Researcher: The target is HicA, the toxin of a Thermococcus toxin-antitoxin system, and the binder is an antibody Fv.

Target sequence: MPMKRDHLVSTLTSKGFQKVTNRDHDWFFFVDPHTGEVYTQIRTKLSRGKKYKTLSDDLLQKIRRQLKFENKKQFTDYIKCTYTHVDHYNSLKQRGLI

Starting design: VH: QVQLVQSGAEVKKPGSSVKVSCKASGGTLGNHPVSWVRQAPGQGLEWMGWINIIRGVKNYAQKFQGRVIITADESSNTAYMELNSLKSEDTAVYYCAKDMDSELGPNELSSPFIFGIWGQGTMVTVSS VL: DIVLTQTPLSLPVSLGDQASISCRSSQSLDDEDLDLSLHWYLQKPGQSPKLLIYKISNRASGVPDRFSGSGSGTDFTLKISRVEAEDLGVYFCSQSSVGLAVTFGAGTKLELK

Predicted starting complex, target first:
């Protein structure tokens, strides 16, 4: 399902990712919910501009893989706020990815 | 015009810890990250990490991971760097540095990091 | 981690000489998707470092136009068209990526003779 760019940005920044901006791209890095430490290996970028207002399913799956969500359902649950920032931290820790 | 004022020189024994402060004067640190950079005598510059004062979001250089703790106190406009388990190799001048000023939202950092404002440096000597 | 290699490590000059300092990165900085950039700092004896050039070629406020930066890919250069006494000190190149990590070159000492 396509998704609005602004919705994903709002979700990421409110739920455990630090936005870092330059003139062409927004970067999002996972933040440790307990220490505030950034995990640079858990990251994605979103291009800015009118043609990027809607994110395709293919791009959403790339973003999901880059942010290390295990499957589409887990990513959807994250966006719907039933899978939390702390849940993702626990998943990443348990899997040895951070 | 913002100035960064650091705490005074310290002499420490091996195995102890040091905590250096960096306070903004003539303005606020705001949403701009504060970095810590050290320089051993006669050596080059070595980045240690940064913190965003308002959100407490931080990043450490891999070399210092596990030994450095960077914190901040927004109400006093002060950042801190604590280095644990000191060795003689940690003898250095420790600088705080601030990114160039830009307009940022509360959930944003600007890239790239460009250190336009530096503190005066704090000499930390580790000797027995 | 991106390694920056500066050459030379020491650059003896006479006042009025042209000086050129090289910084080579271990990977290309041209990738706009990685948002990498290169900067130059000058540290005079007993002083904190001072920003000189940012984003390859932009002079910081108050920096004379005898300083210029250039380069692309892995190869970057700082030039001083006519060295003055106030230019003496150690020059560091630095790279930064999108809000994350910073590395420095080992420095180039610009000195008389």
């Amino acid at each position: 399902m396509p998704m609005k760019r602004d919705h994903l940005v709002s979700t990421l920044t409110s739920k455990g990712f630090q936005k870092v901006t330059n003139r062409d791209h927004d970067w999002f890095f996972f933040v440790d919910p307990h220490t505030g430490e950034v995990y640079t290996q858990i990251r994605t970028k979103l291009s800015r501009g009118k043609k990027y207002k809607t994110l395709s399913d293919d791009l959403l799956q790339k973003i999901r893989r880059q942010l290390k969500f295990e499957n589409k359902k887990q990513f959807t649950d994250y966006i719907k706020c039933t899978y939390t920032h702390v849940d993702h931290y626990n998943s990443l820790k348990q899997r040895g990815l951070i | 015009q913002v100035q960064l004022v650091q705490s005074g020189a310290e002499v420490k024994k091996p195995g102890s810890s040091v905590k250096v402060s960096c306070k903004a004067s003539g303005g606020t640190l705001g949403n701009h990250p504060v970095s810590w950079v050290r320089q051993a005598p006669g050596q080059g510059l070595e980045w240690m990490g940064w913190i965003n004062i308002i959100r407490g979001v931080k990043n450490y250089a891999q070399k210092f991971q596990g030994r450095v703790i960077i914190t901040a106190d927004e109400s006093s406009n002060t950042a801190y760097m604590e280095l644990n388990s000191l060795k003689s190799e940690d003898t250095a001048v420790y600088y705080c540095a601030k990114d160039m000023d830009s307009e940022l939202g509360p959930n944003e950092l600007s890239s790239p990091f460009i250190f336009g404002i530096w503190g005066q440096g704090t000499m930390v000597t580790v000797s027995s | 981690d991106i390694v920056l290699t500066q050459t030379p490590l020491s650059l003896p000059v006479s006042l009025g000489d042209q000086a050129s300092i090289s910084c080579r990165s271990s990977q290309s900085l041209d990738d706009e998707d990685l948002d990498l950039s290169l900067h130059w700092y000058l540290q005079k004896p007993g002083q904190s470092p001072k920003l000189l050039i940012y984003k390859i070629s932009n002079r910081a406020s108050g920096v004379p136009d005898r300083f210029s930066g250039s380069g692309s890919g892995t190869d970057f250069t700082l030039k001083i068209s006519r060295v003055e006494a106030e230019d003496l000190g150690v020059y560091f190149c630095s790279q930064s990526s999108v809000g994350l990590a910073v590395t420095f070159g080992a420095g180039t000492k610009l000195e008389l003779k």

How does the antibody sit?

Modeller: All structures and effects here are computed from modelled interfaces, not measured experimentally. Numbering is sequential along each chain. Heavy-chain CDR-H3 pairs backbone to backbone with the target strand at Lys19 and Thr21, and CDR-H2 does likewise with loop residues Gly36 and Val38. Light-chain Val98 rests against target Val20, Trp27 and Phe29, while light-chain Asp33 forms a salt bridge with target Lys45.

Researcher: The first trial is heavy-chain Asn59 to Tyr, in CDR-H2. What happens?

Modeller: Predicted stability is essentially unchanged, so Asn stays. It only grazes target Val38 and Thr40, whereas the larger ring settles against Thr40 without evident benefit.

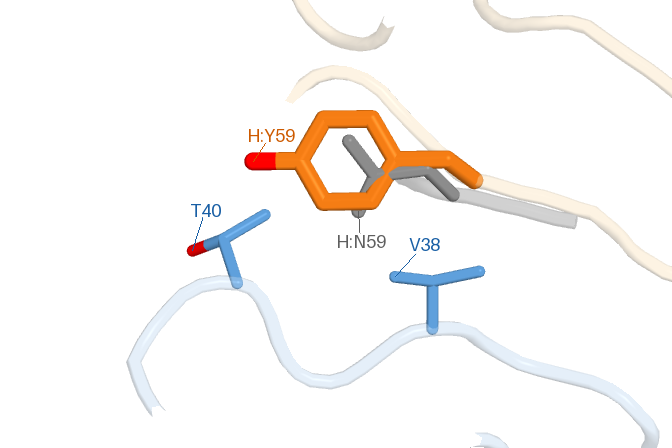
Heavy-chain Asn59 to Tyr beside target Val38 and Thr40, with the old side chain gray, the new one orange and target residues blue. Here and below, any dashes link polar atoms that lie close in one sampled model; some don't hold up in repeat predictions, and the text doesn't count them.

Researcher: And heavy-chain Arg55 to Trp, in the same loop?

Modeller: That is predicted to destabilize the complex greatly. Arg lies loosely against target Thr13, Phe17 and Gln18, and with Trp the model finds no reliable placement. A rigid, bulky ring may not fit here. Arg stays.

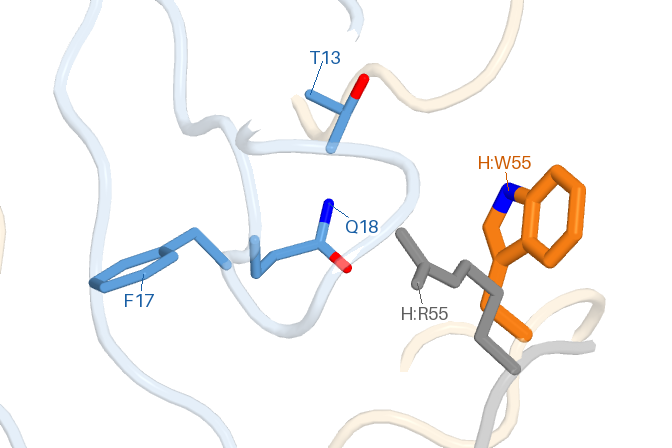
Heavy-chain Arg55 to Trp, with target Thr13, Phe17 and Gln18.

Researcher: What about light-chain Ser96 to Asp, in CDR-L3?

Modeller: It is predicted to stabilize the complex, making this the best design so far. Neither residue keeps contact with the target, so the effect is presumably indirect. Heavy-chain Asn52 gains a hydrogen bond to target Gln18, and light-chain Asp35 gains bonding and packing with target His25, while heavy-chain Trp50 leaves target Val38.

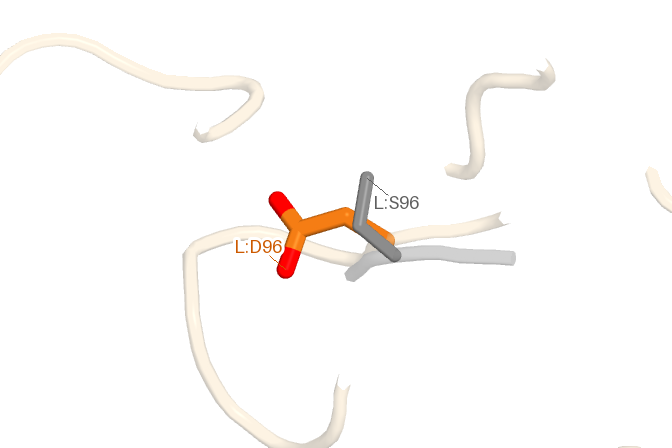
Light-chain Ser96 to Asp, with no target residue near enough to draw.

Researcher: With Asp96 in place, how do heavy-chain Arg55 to Ser and light-chain Leu34 to Ile fare together?

Modeller: The pair is predicted to destabilize the complex and is dropped. In the best design so far, Arg55 hydrogen-bonds to the backbone of target Thr13 and Phe17; Ser merely brushes Gln18. In CDR-L1, Ile loses Leu34's faint contact with target Trp27 and Arg43. This trial cannot apportion the blame.

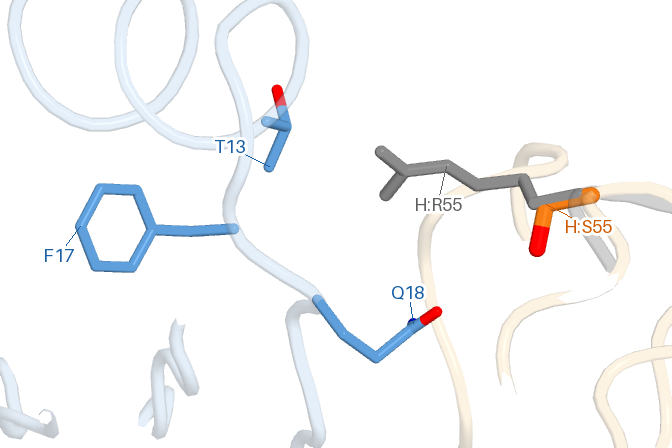
Heavy-chain Arg55 to Ser, with target Thr13, Phe17 and Gln18.

Researcher: And light-chain Leu34 to Thr alone?

Modeller: The prediction is a destabilized complex, so Leu stays. Thr also loses touch with target Trp27 and Arg43. Although heavy-chain Trp50 regains target Val38, heavy-chain Asn59 loses it, and light-chain Asp35 stops packing against target His25. Thr and Ile both branch close to the backbone, which may suit this loop poorly.

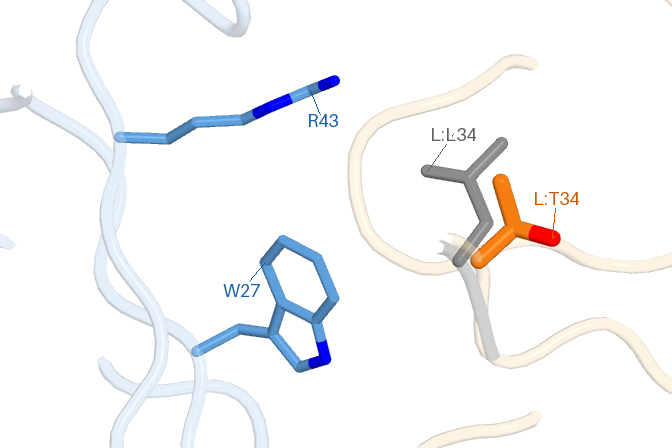
Light-chain Leu34 to Thr, with target Trp27 and Arg43.

Researcher: What comes of heavy-chain Asn107 to Gly with Ser111 to Gln, both in CDR-H3?

Modeller: Together they are predicted to stabilize the complex, and both are carried forward. Gly107 keeps the backbone hydrogen bond to target Gln18, which needs no side chain. Gln111 keeps the pairing with target Thr21 and adds a hydrogen bond to Asn22. Either mutation could be responsible.

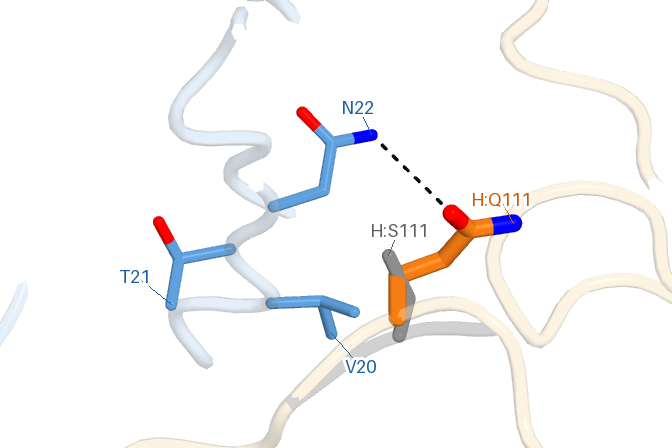
Heavy-chain Ser111 to Gln, with target Val20, Thr21 and Asn22.

Researcher: How about light-chain Val98 to Leu, in CDR-L3?

Modeller: Leu is predicted to destabilize the complex and is not kept. Val sits against target Trp27 and Phe29. Leu retains Trp27 and reaches Val20, Thr21 and Asn22, but gives up Phe29. Compact Val may fit the aromatic patch better, despite Leu's wider reach.

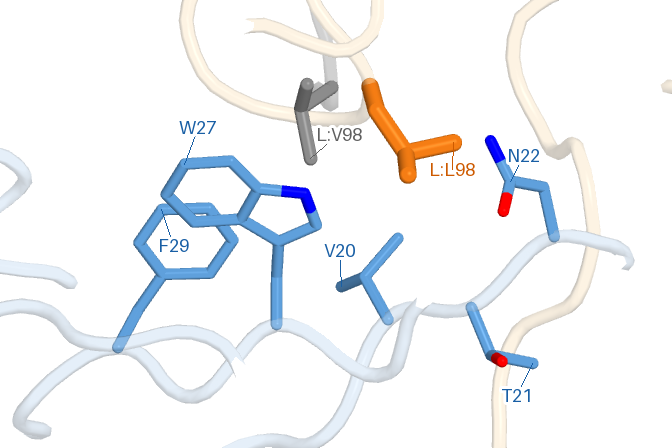
Light-chain Val98 to Leu, with target Val20, Thr21, Asn22, Trp27 and Phe29.

Researcher: What does heavy-chain Arg55 to Ser do by itself?

Modeller: It is predicted to destabilize the complex, so Arg remains. Ser hydrogen-bonds to target Gln18 but loses the backbone of Thr13 and Phe17, probably for lack of length. Nearby, heavy-chain Asn52 and Leu109 lose their hold on Gln18, and heavy-chain Glu108 switches its salt bridge from target Lys19 to Arg23.

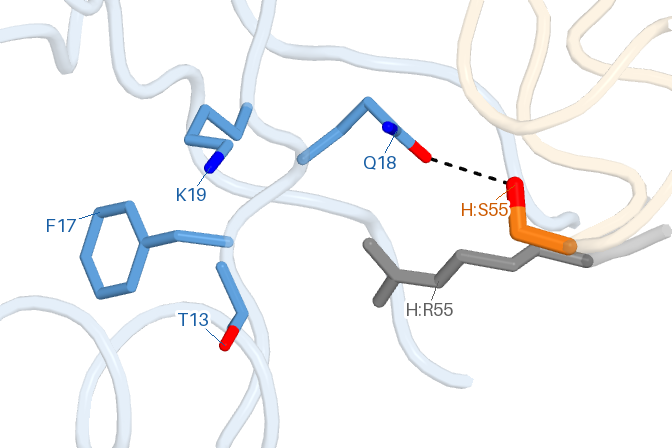
Heavy-chain Arg55 to Ser, with target Thr13, Phe17, Gln18 and Lys19.

Researcher: And heavy-chain Gly107 to Asp?

Modeller: No real change in stability is predicted, and Gly stays. Asp preserves the backbone bond to target Gln18 and leans against Thr13 in the helix, a contact that seems to add little.

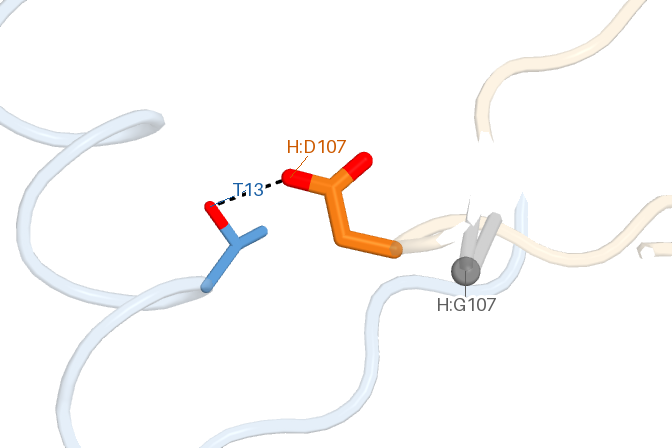
Heavy-chain Gly107 to Asp, with target Thr13.

Researcher: What about heavy-chain Arg55 to Pro?

Modeller: The complex is predicted to be strongly destabilized, and Pro is discarded. It cannot donate hydrogen bonds to target Thr13 and Phe17, and only skims Gln18. Heavy-chain Gln111 also loses its pairing with target Thr21, suggesting that the disturbance spreads to CDR-H3.

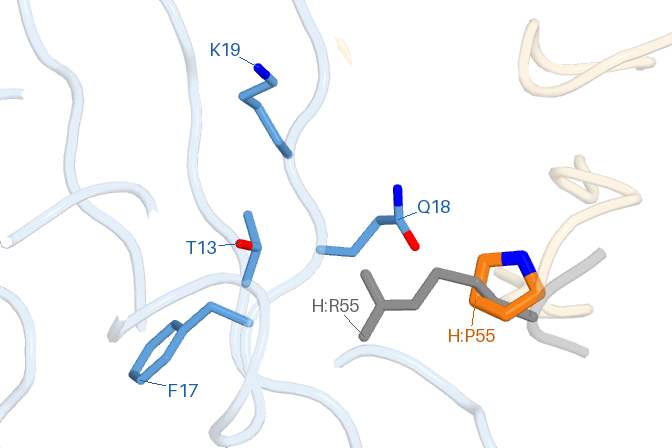
Heavy-chain Arg55 to Pro, with target Thr13, Phe17, Gln18 and Lys19.

Researcher: How does heavy-chain Gln111 to Gly fare?

Modeller: Gly is predicted to stabilize the complex and joins the best design so far. The bond to target Asn22 goes, so it appears dispensable, while the Thr21 pairing remains. Light-chain Asp33 gains a salt bridge and a backbone hydrogen bond with target Lys45, as heavy-chain Glu108 and Leu109 lose their bonds to target Lys19. Glycine's flexibility may let the interface resettle.

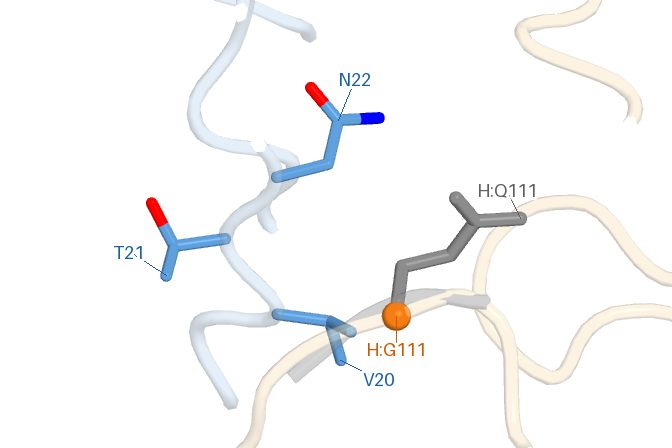
Heavy-chain Gln111 to Gly, with target Val20, Thr21 and Asn22.

Researcher: And heavy-chain Lys58 to Tyr, in CDR-H2, together with Gly107 to Ser?

Modeller: That combination is predicted to destabilize the complex severely, and neither is kept. Tyr58 preserves the pairing with target Gly36 and Val38 and adds bonding and packing at Thr35. However, Ser107 loses target Gln18, as does heavy-chain Asn52, and heavy-chain Arg55 releases target Thr13 and Phe17. Those losses plausibly outweigh the gains, though neither mutation can be singled out.

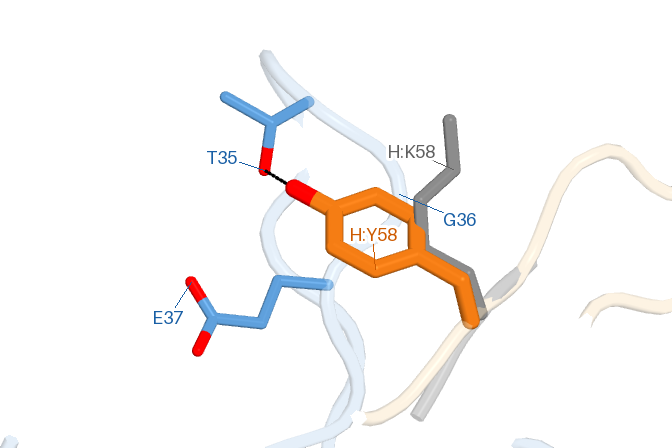
Heavy-chain Lys58 to Tyr, with target Thr35, Gly36 and Glu37.

Researcher: What about heavy-chain Ser110 to Pro, in CDR-H3?

Modeller: Destabilization is predicted, so Ser stays. Both residues sit lightly against target Val20 and Thr21, and heavy-chain Glu108 and Leu109 even regain their bonds to target Lys19. The contacts do not explain the loss, though proline might strain the loop.

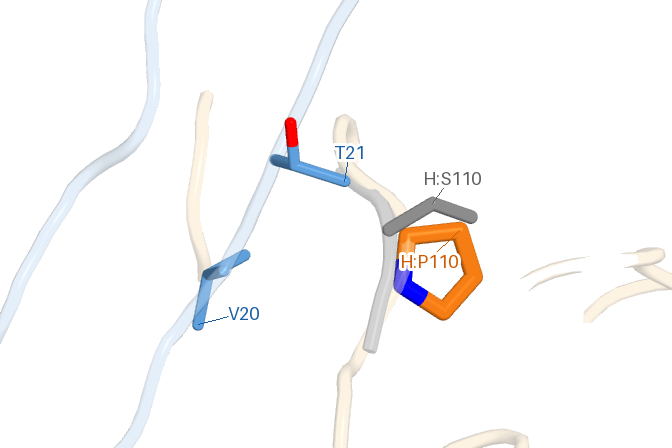
Heavy-chain Ser110 to Pro, with target Val20 and Thr21.

Researcher: And its neighbour, heavy-chain Leu109 to Phe?

Modeller: The complex is predicted to be about as stable as before, so Leu is retained. Phe lies against the same target residues, Gln18 and Val20, and keeps the Thr21 pairing. Either hydrophobic side chain seems to serve.

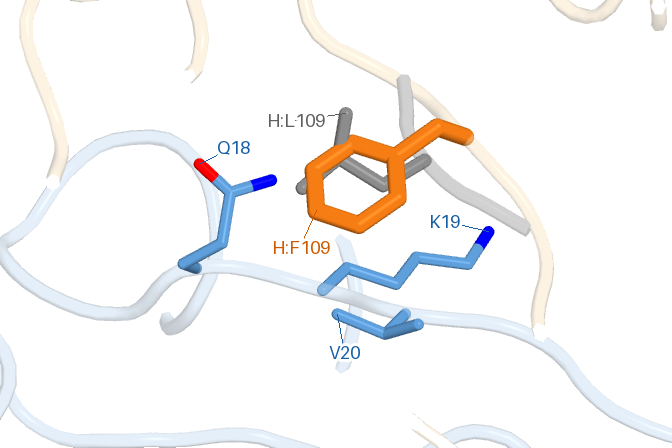
Heavy-chain Leu109 to Phe, with target Gln18, Lys19 and Val20.

Researcher: What does light-chain Leu100 to Phe do, in CDR-L3?

Modeller: It neither stabilizes nor destabilizes the predicted complex appreciably, and Leu stays. Leu covers target Phe29 and Thr40; Phe also reaches Trp27 and Arg43, with no apparent reward for the extra surface.

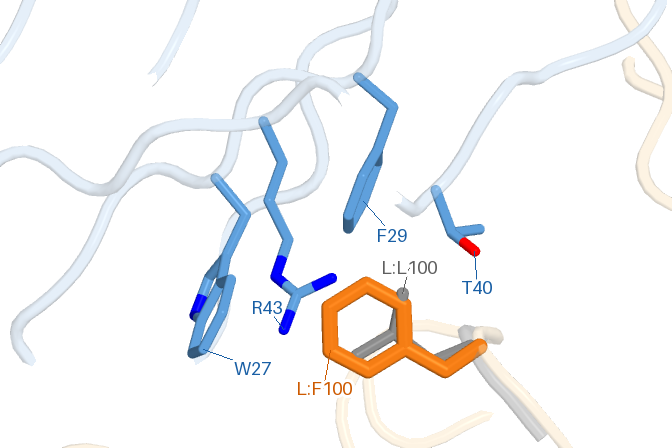
Light-chain Leu100 to Phe, with target Trp27, Phe29, Thr40 and Arg43.

Researcher: Which design is best overall?

Modeller: The one carrying light-chain Ser96 to Asp, heavy-chain Asn107 to Gly and heavy-chain Ser111 to Gly. Its complex is predicted to be far more stable than the starting one, with a confidently modelled interface.

Final design: VH: QVQLVQSGAEVKKPGSSVKVSCKASGGTLGNHPVSWVRQAPGQGLEWMGWINIIRGVKNYAQKFQGRVIITADESSNTAYMELNSLKSEDTAVYYCAKDMDSELGPGELSGPFIFGIWGQGTMVTVSS VL: DIVLTQTPLSLPVSLGDQASISCRSSQSLDDEDLDLSLHWYLQKPGQSPKLLIYKISNRASGVPDRFSGSGSGTDFTLKISRVEAEDLGVYFCSQDSVGLAVTFGAGTKLELK

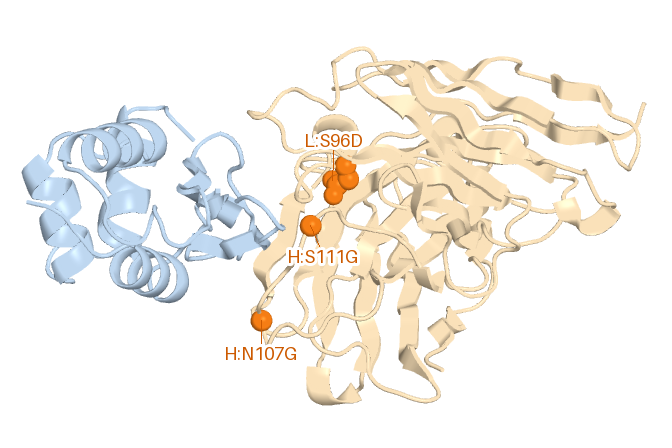
The whole final complex, with the target pale blue, the binder pale orange and side chains that differ from the start as orange spheres.

Researcher: So what does this target want from a binder?

Modeller: The predictions favor backbone pairing, with heavy-chain Lys58 against target Gly36 and Val38, and heavy-chain Leu109 and Gly111 against target Thr21. Glycine suffices at heavy-chain 107 and is preferred at 111. Heavy-chain 55 favors Arg, a long hydrogen-bond donor that reaches the backbone of target Thr13 and Phe17.

Hydrophobic side chains suit target Val20, Trp27 and Phe29: Leu or Phe at heavy-chain 109 and light-chain 100, and compact Val at light-chain 98. Light-chain Asp33 complements target Lys45, light-chain Asp35 bonds to target Asn22, His25 and Trp27, and light-chain Asp96 appears to help indirectly.

The predictions argue against Trp, Ser or Pro at heavy-chain 55, Pro at heavy-chain 110, Thr at light-chain 34, Leu at light-chain 98, and adding bulk merely to touch more of the target.